Sixteen Rounds of Substitution in a Nanobody Against a KTSC Domain ProteinThe starting design was a nanobody of 124 residues, set against a KTSC domain-containing protein from Pseudomonadota. Residues are numbered sequentially along each chain as shown.

Target sequence: MEMKLVNAGKLRAIGYDAGGRILRVEFDDRRLVEYAGVPSETWRRLSTAGSMWSFFRDNIEDEYAARRVK

Starting nanobody sequence: QVQLVESGGGLVQPGGSLRLSCAASGFTDDDYIMAWFRQAPGKEREGVSWLSVDKGRTTYVDSVKDRFTISRHNANNTVYLQMNMLKPEDTAIYYCAAMDRGGGPNLEELYAYWGQGTQVTVSS

Predicted complex (target, then binder):
């Protein structure tokens, strides 16, 4: 999936696979984590948020199951 | 330096209740997640419940939903796990753990701080 560099708080880059409903996050320490079952609406809200780091913490981090990719 | 100390484990009959406590010290802010994990004999350690300290948001795995309640008392920085309707399958060592925000609370390897564990045994 394509990754967008955002540098927002601990978020270095974010990407989304709409077919699989997978959000991929690269953190500032270069960990790569995927979140399962993320609706496309949630992706749109994250990608347009005024504070992407706050949106991630409040709406994603503890809502969707995470899998470490790298 | 962060320290986590669990207490409240013990022996209880099926259907009974226990409350576990986790006293936390050494944190400089509230931007972290506290969790309870458990490890049953011969099984891998698994997440049970977690709480975001900054928002008070609580999450539970399906097997304990509606039976367990995680909560926090700000005044003494203690996290609790109220366990009701206990079953023999809940027998395990219960661990308190903490991670900084920026990951997934279901991912055990992201928890940098761990207590020593407290034994819970559910048996007639």

The nanobody sat on the target mainly through its third loop, CDR3, with help from CDR1 and CDR2. Much of the target surface beneath it was acidic: D58, E61, D62 and E63. Binder residues K55, R57 and R101 faced these acids with positive charge, while binder D31 and D54 paired with the target's R57. Further along CDR3, the backbones of G102 and G103 hydrogen-bonded to target R31, Y35 and E61, and P105, N106 and L107 lay against the stretch from E61 to R67. Every structure and every outcome described here was computed; nothing was measured at the bench. In each round, substitutions were made in the template, meaning the best design up to that point.

The first round combined R101Y and L110M, both in CDR3. R101 paired its charge with target E61, lay against W53 and R57, and hydrogen-bonded to the backbone of R57, while its own backbone bonded to K10. L110 only grazed target R31 and R68. The pair was predicted to impair binding, and the template stayed as it was. Neither new side chain could be placed with confidence. Tyrosine carries no positive charge to offer E61, which may be part of the reason, though the two changes were not separated.

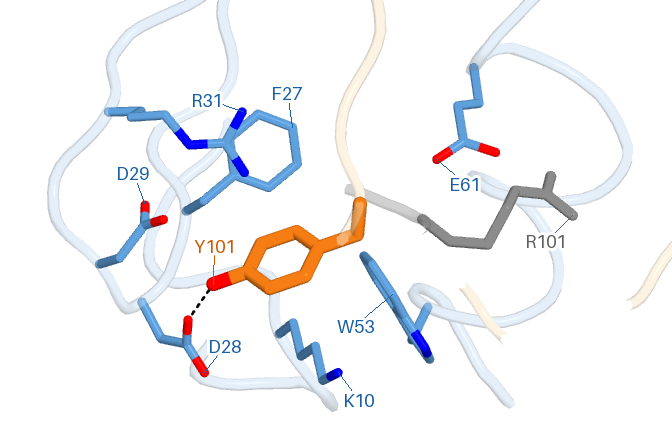
Close-up of R101Y near target residues K10, W53 and E61, with the old side chain in gray, the new one in orange and the target's residues in blue. Dashes in these pictures mark polar contacts in a single prediction; only those that persist from model to model count as bonds in the text.

Next came P105Y alone. P105, in CDR3, rested against target E61 and D62. Predicted binding was improved, and Y105 entered the template. The tyrosine lay against D62 and Y64, and its backbone hydrogen-bonded to the backbone of E61. Elsewhere, binder S52 gained a hydrogen bond to D62. The larger aromatic side chain probably offered more contact surface than proline had.

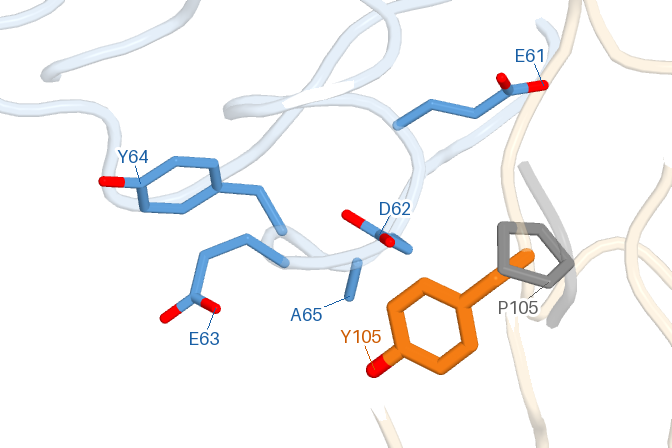
Close-up of P105Y, with target residues E61, D62 and Y64 among those drawn.

The following round paired Y105F with N106R. Y105 had the contacts just described; its neighbour N106 lay against target A65, and its side chain hydrogen-bonded to the backbone of A66. The modelled interaction became much weaker, and the template was kept. Neither replacement settled into a trustworthy position. Arginine is larger than asparagine and charged, and may have fitted poorly beside the small alanines, but the share owed to Y105F is unknown.

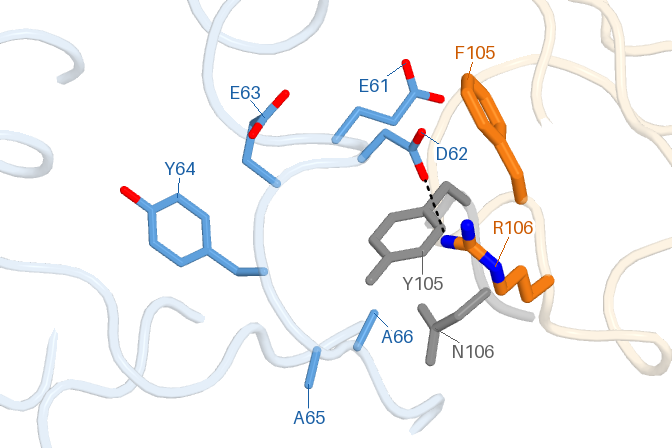
Close-up of Y105F and N106R, with target residues D62, Y64, A65 and A66 among those drawn.

R101Y was then tried again, this time with G104F. R101 still held its place against W53, R57 and E61, and now also paired with target D62. G104 made only slight contact with Y35, E61 and A66. The double change was predicted to bind far worse and was not adopted. The model gave no reliable placement for either aromatic ring. Loss of the positive charge facing E61 and D62 is again a likely contributor, with any effect of the bulky phenylalanine mixed in.

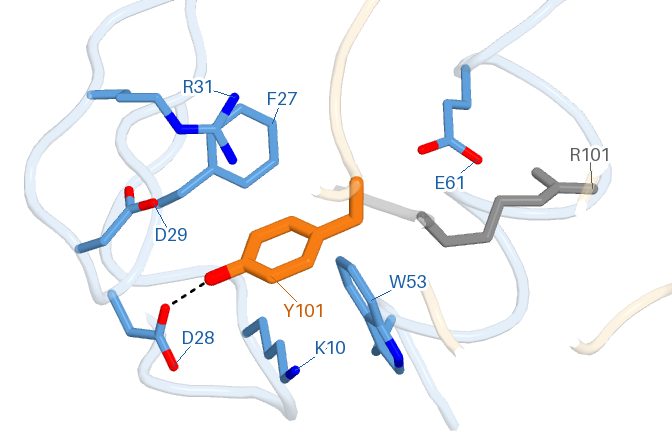
Close-up of R101Y, with target residues K10, W53 and E61 among those drawn.

Another round joined S52Q in CDR2 to G102E in CDR3. S52 hydrogen-bonded to target D62, and the backbone of G102 hydrogen-bonded to R31 and E61. Predicted binding was greatly reduced, so the template did not change. Q52 still lay against D62, but E102 had only marginal contact with R31 and E61, and the salt bridge between binder D54 and target R57 was gone. A side chain at position 102 may simply have disturbed a close backbone contact.

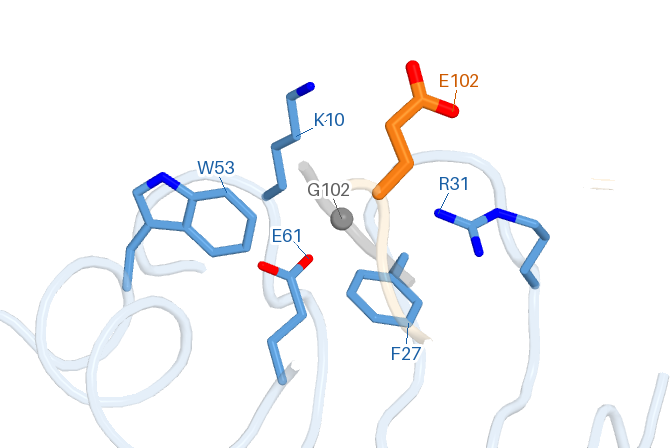
Close-up of G102E, with target residues R31, W53 and E61 among those drawn.

L110E was tested by itself. L110 had little more than passing contact with target R31 and R68. The substitution was predicted to boost binding, and it was carried forward. E110 formed salt bridges with both arginines, and L107 gained contact with R67 and R68, although the backbone hydrogen bond between Y105 and E61 was lost. An acid placed between two basic residues is a natural match of charge.

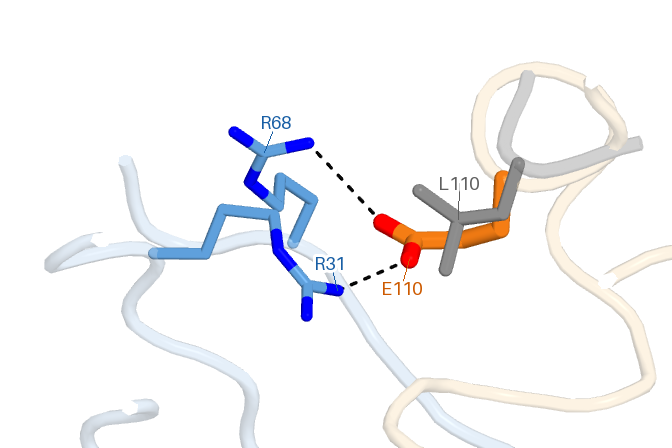
Close-up of L110E beside target residues R31 and R68.

G102R returned to the glycine whose backbone bonded to target R31 and E61, now as a lone change. It was predicted to diminish binding severely, and the template stood. The arginine had no dependable modelled position. Since this position lies close to the acid E61, charge alone does not account for the result; lack of room for a side chain is the likelier explanation.

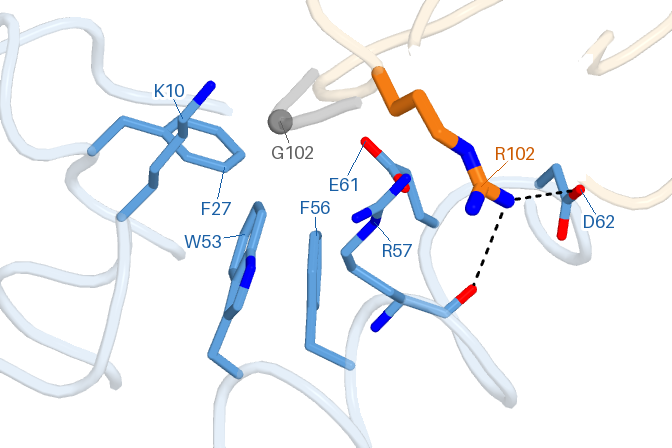
Close-up of G102R, with target residues W53, R57, E61 and D62 among those drawn.

L107V shortened a CDR3 side chain that lay against target A66, R67 and R68. Predicted binding was unchanged, and leucine was retained in the template. V107 kept its contact with A66 and R67 but lost R68, while N106 gained contact with A66. Valine is smaller but still hydrophobic, which may be enough here.

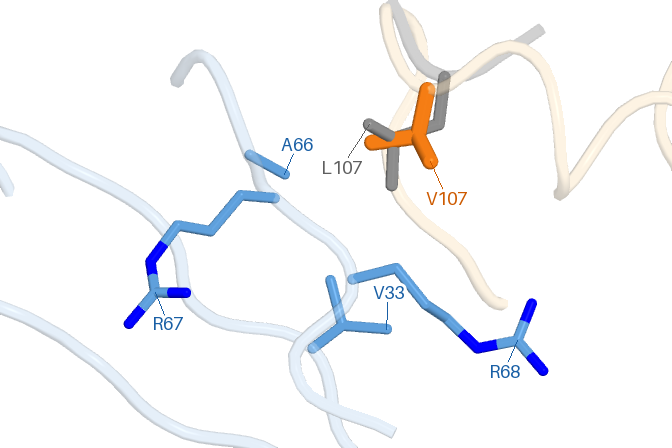
Close-up of L107V, with target residues A66, R67 and R68 among those drawn.

L107I changed the same leucine, with the same three neighbours, to its isomer. Again the prediction was essentially level, and the template was left alone. I107 touched A66, R67 and R68 just as leucine had, consistent with two side chains of equal size and similar character.

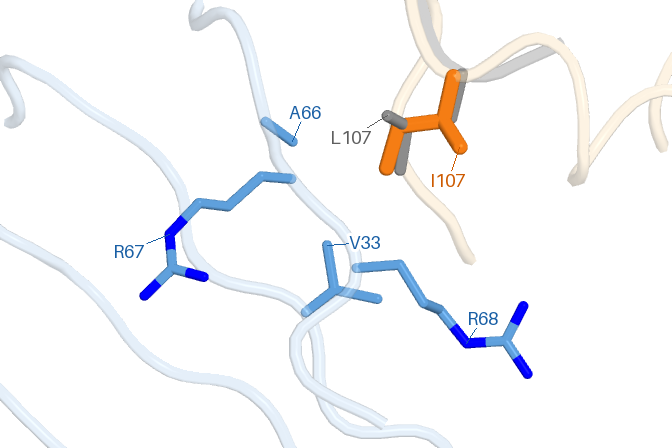
Close-up of L107I, with target residues A66, R67 and R68 among those drawn.

G102S and Y105A were introduced together. G102 supplied its backbone bonds to target R31 and E61, and Y105 lay against D62 and Y64. The pair was predicted to bind far worse, and neither change was kept. No credible position emerged for either residue. Alanine gives up nearly all of the tyrosine's contact surface, a plausible part of the loss, but serine at 102 could equally have contributed.

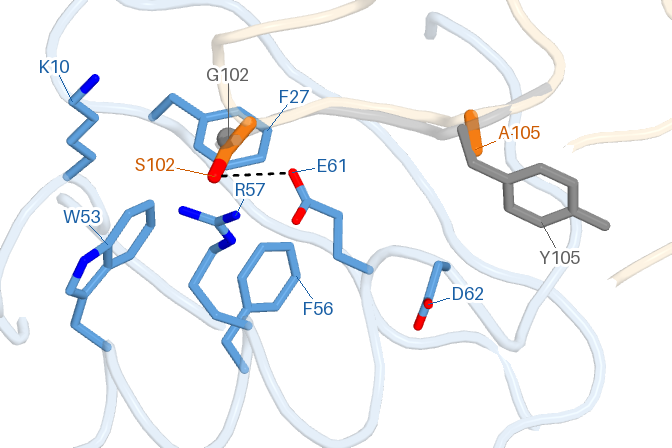
Close-up of G102S and Y105A, with target residues R57, E61 and D62 among those drawn.

Y105H and L107D came next, altering the aromatic residue over D62 and Y64 and the hydrophobic one over A66, R67 and R68. The modelled interaction weakened drastically, and the template remained in place. Both new residues were left without a clear pose. Aspartate might have been expected to suit the two arginines, so its charge does not explain the result; the loss of hydrophobic contact may matter more, though histidine's part cannot be separated.

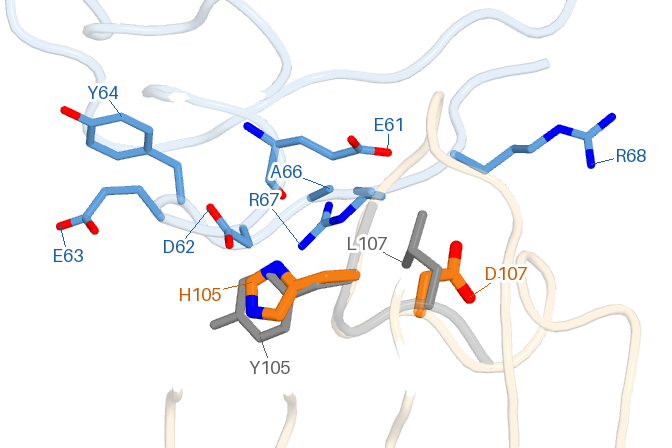
Close-up of Y105H and L107D, with target residues D62, Y64, A66 and R67 among those drawn.

S52R replaced the small CDR2 serine that touched and hydrogen-bonded to target D62. The prediction was about equal to the template's, and serine stayed. R52 formed a salt bridge with D58, and its side chain hydrogen-bonded to the backbones of R57 and D58. Against that, D54 lost its salt bridge with target R57, and R101 lost the one with D62. The gains and losses may roughly have cancelled.

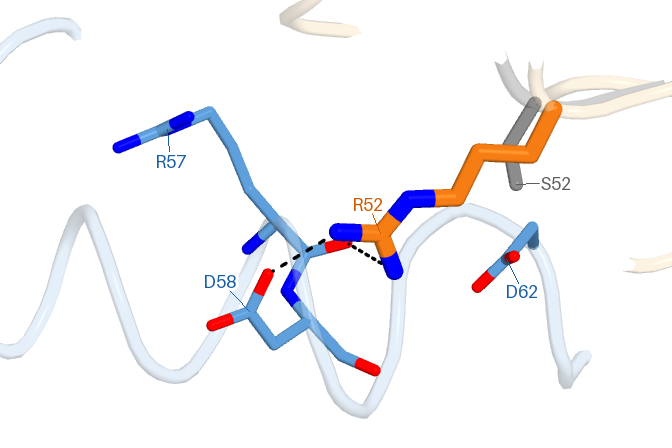
Close-up of S52R beside target residues R57, D58 and D62.

R57D was combined with G104S. Binder R57, in CDR2, formed salt bridges with target D62 and E63, and G104 lightly touched Y35 and A66. Binding was predicted to be badly impaired, and the template was not altered. Neither substituted residue was placed convincingly. Aspartate would set a negative charge facing two acids, so repulsion is a reasonable inference, with the effect of G104S unresolved.

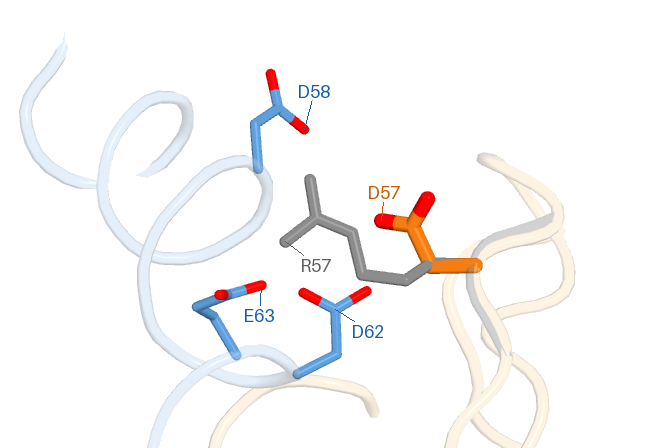
Close-up of R57D laid onto the earlier design's pose, with target residues D58, D62 and E63.

K55R was paired with M99R. K55, in CDR2, lay against target D58, while M99, in CDR3, made only faint contact with E61. The double change was predicted to improve binding, and both arginines joined the template. R55 hydrogen-bonded to the backbone of D58 and formed a salt bridge with D62, which may account for the gain. R99, by contrast, came near target R31, a like charge, so the contacts show no benefit from it.

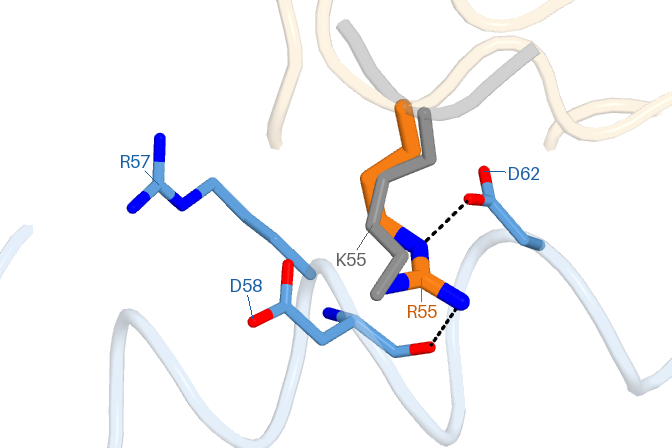
Close-up of K55R beside target residues R57, D58 and D62.

D31E in CDR1 and D54S in CDR2 were made together. D31 formed a salt bridge with target R57; D54 now sat close to D58, acid beside acid. The pair was predicted to bind better and became part of the template. E31 kept the salt bridge, and S54 made no lasting contact. R55 gained contact with D62 and R101 with E61, though R101's salt bridge with D62 was lost. Removing a negative charge near D58 may have helped, but the two changes were never tested apart.

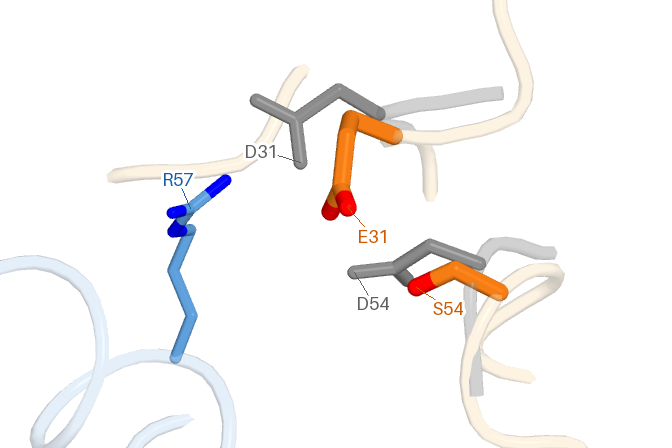
Close-up of D31E and D54S beside target residue R57.

R101N and G103N then altered two neighbours in CDR3. R101 held its salt bridge with E61 and its contacts with W53 and R57, and the backbone of G103 hydrogen-bonded to Y35 and E61. The substitutions were predicted to reduce binding heavily, and the template was preserved. The model could not fix either asparagine in place. Asparagine is shorter than arginine and uncharged, so it could not replace the salt bridge; the part played by G103N is unclear.

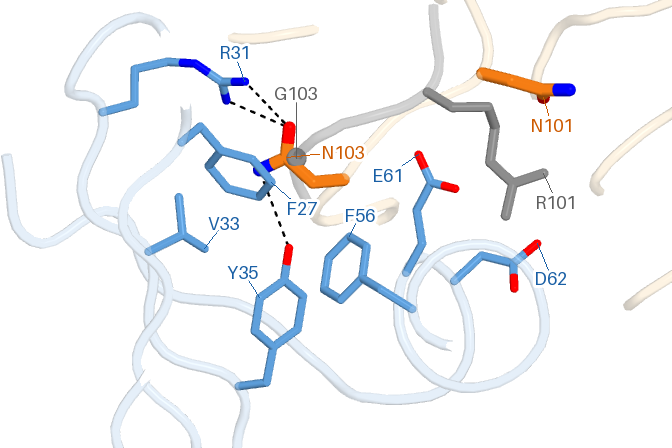
Close-up of R101N and G103N, with target residues R31, Y35, E61 and D62 among those drawn.

The best design overall was therefore the template carrying P105Y, L110E, K55R, M99R, D31E and D54S, predicted to bind far better than the starting nanobody.

Final nanobody sequence: QVQLVESGGGLVQPGGSLRLSCAASGFTDDEYIMAWFRQAPGKEREGVSWLSVSRGRTTYVDSVKDRFTISRHNANNTVYLQMNMLKPEDTAIYYCAARDRGGGYNLEEEYAYWGQGTQVTVSS

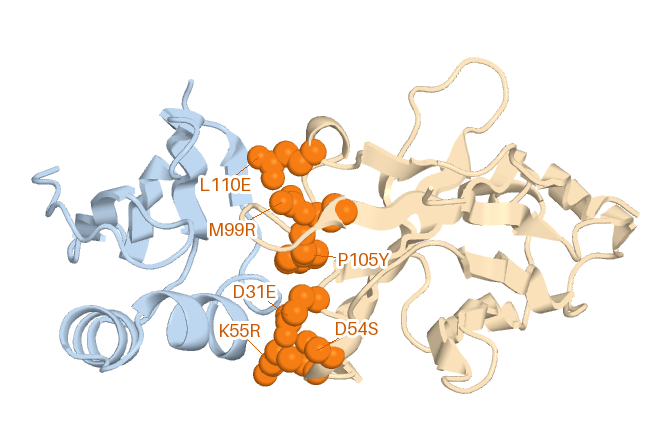
The whole final complex, with the target in pale blue, the binder in pale orange and the side chains that differ from the start as orange spheres.

Taken together, the predictions favor a binder that answers this target's charges. Its acids D58, E61, D62 and E63 call for positive side chains, supplied by binder R55, R57 and R101. Every replacement of R101 or R57 was predicted to bind worse, though always alongside another change. On the other side, target R31 and R68 favor an acid at binder position 110, a gain seen in isolation, and target R57 pairs with an acid at position 31.

Between these charged contacts, position 105 favors tyrosine over proline; phenylalanine, alanine and histidine fared worse there, but only in combinations. Position 107 accepts leucine, isoleucine or valine alike, and aspartate there is doubtful. Position 106 is best left as asparagine, on the evidence of one paired change. Glycine at 102 is the one to protect: arginine alone was predicted to cost much, and glutamate and serine did no better in company. Glycines 103 and 104 deserve similar caution, with weaker support. What the predictions advise against is a side chain at position 102, a negative charge facing the target's acids, and the loss of arginine at position 101.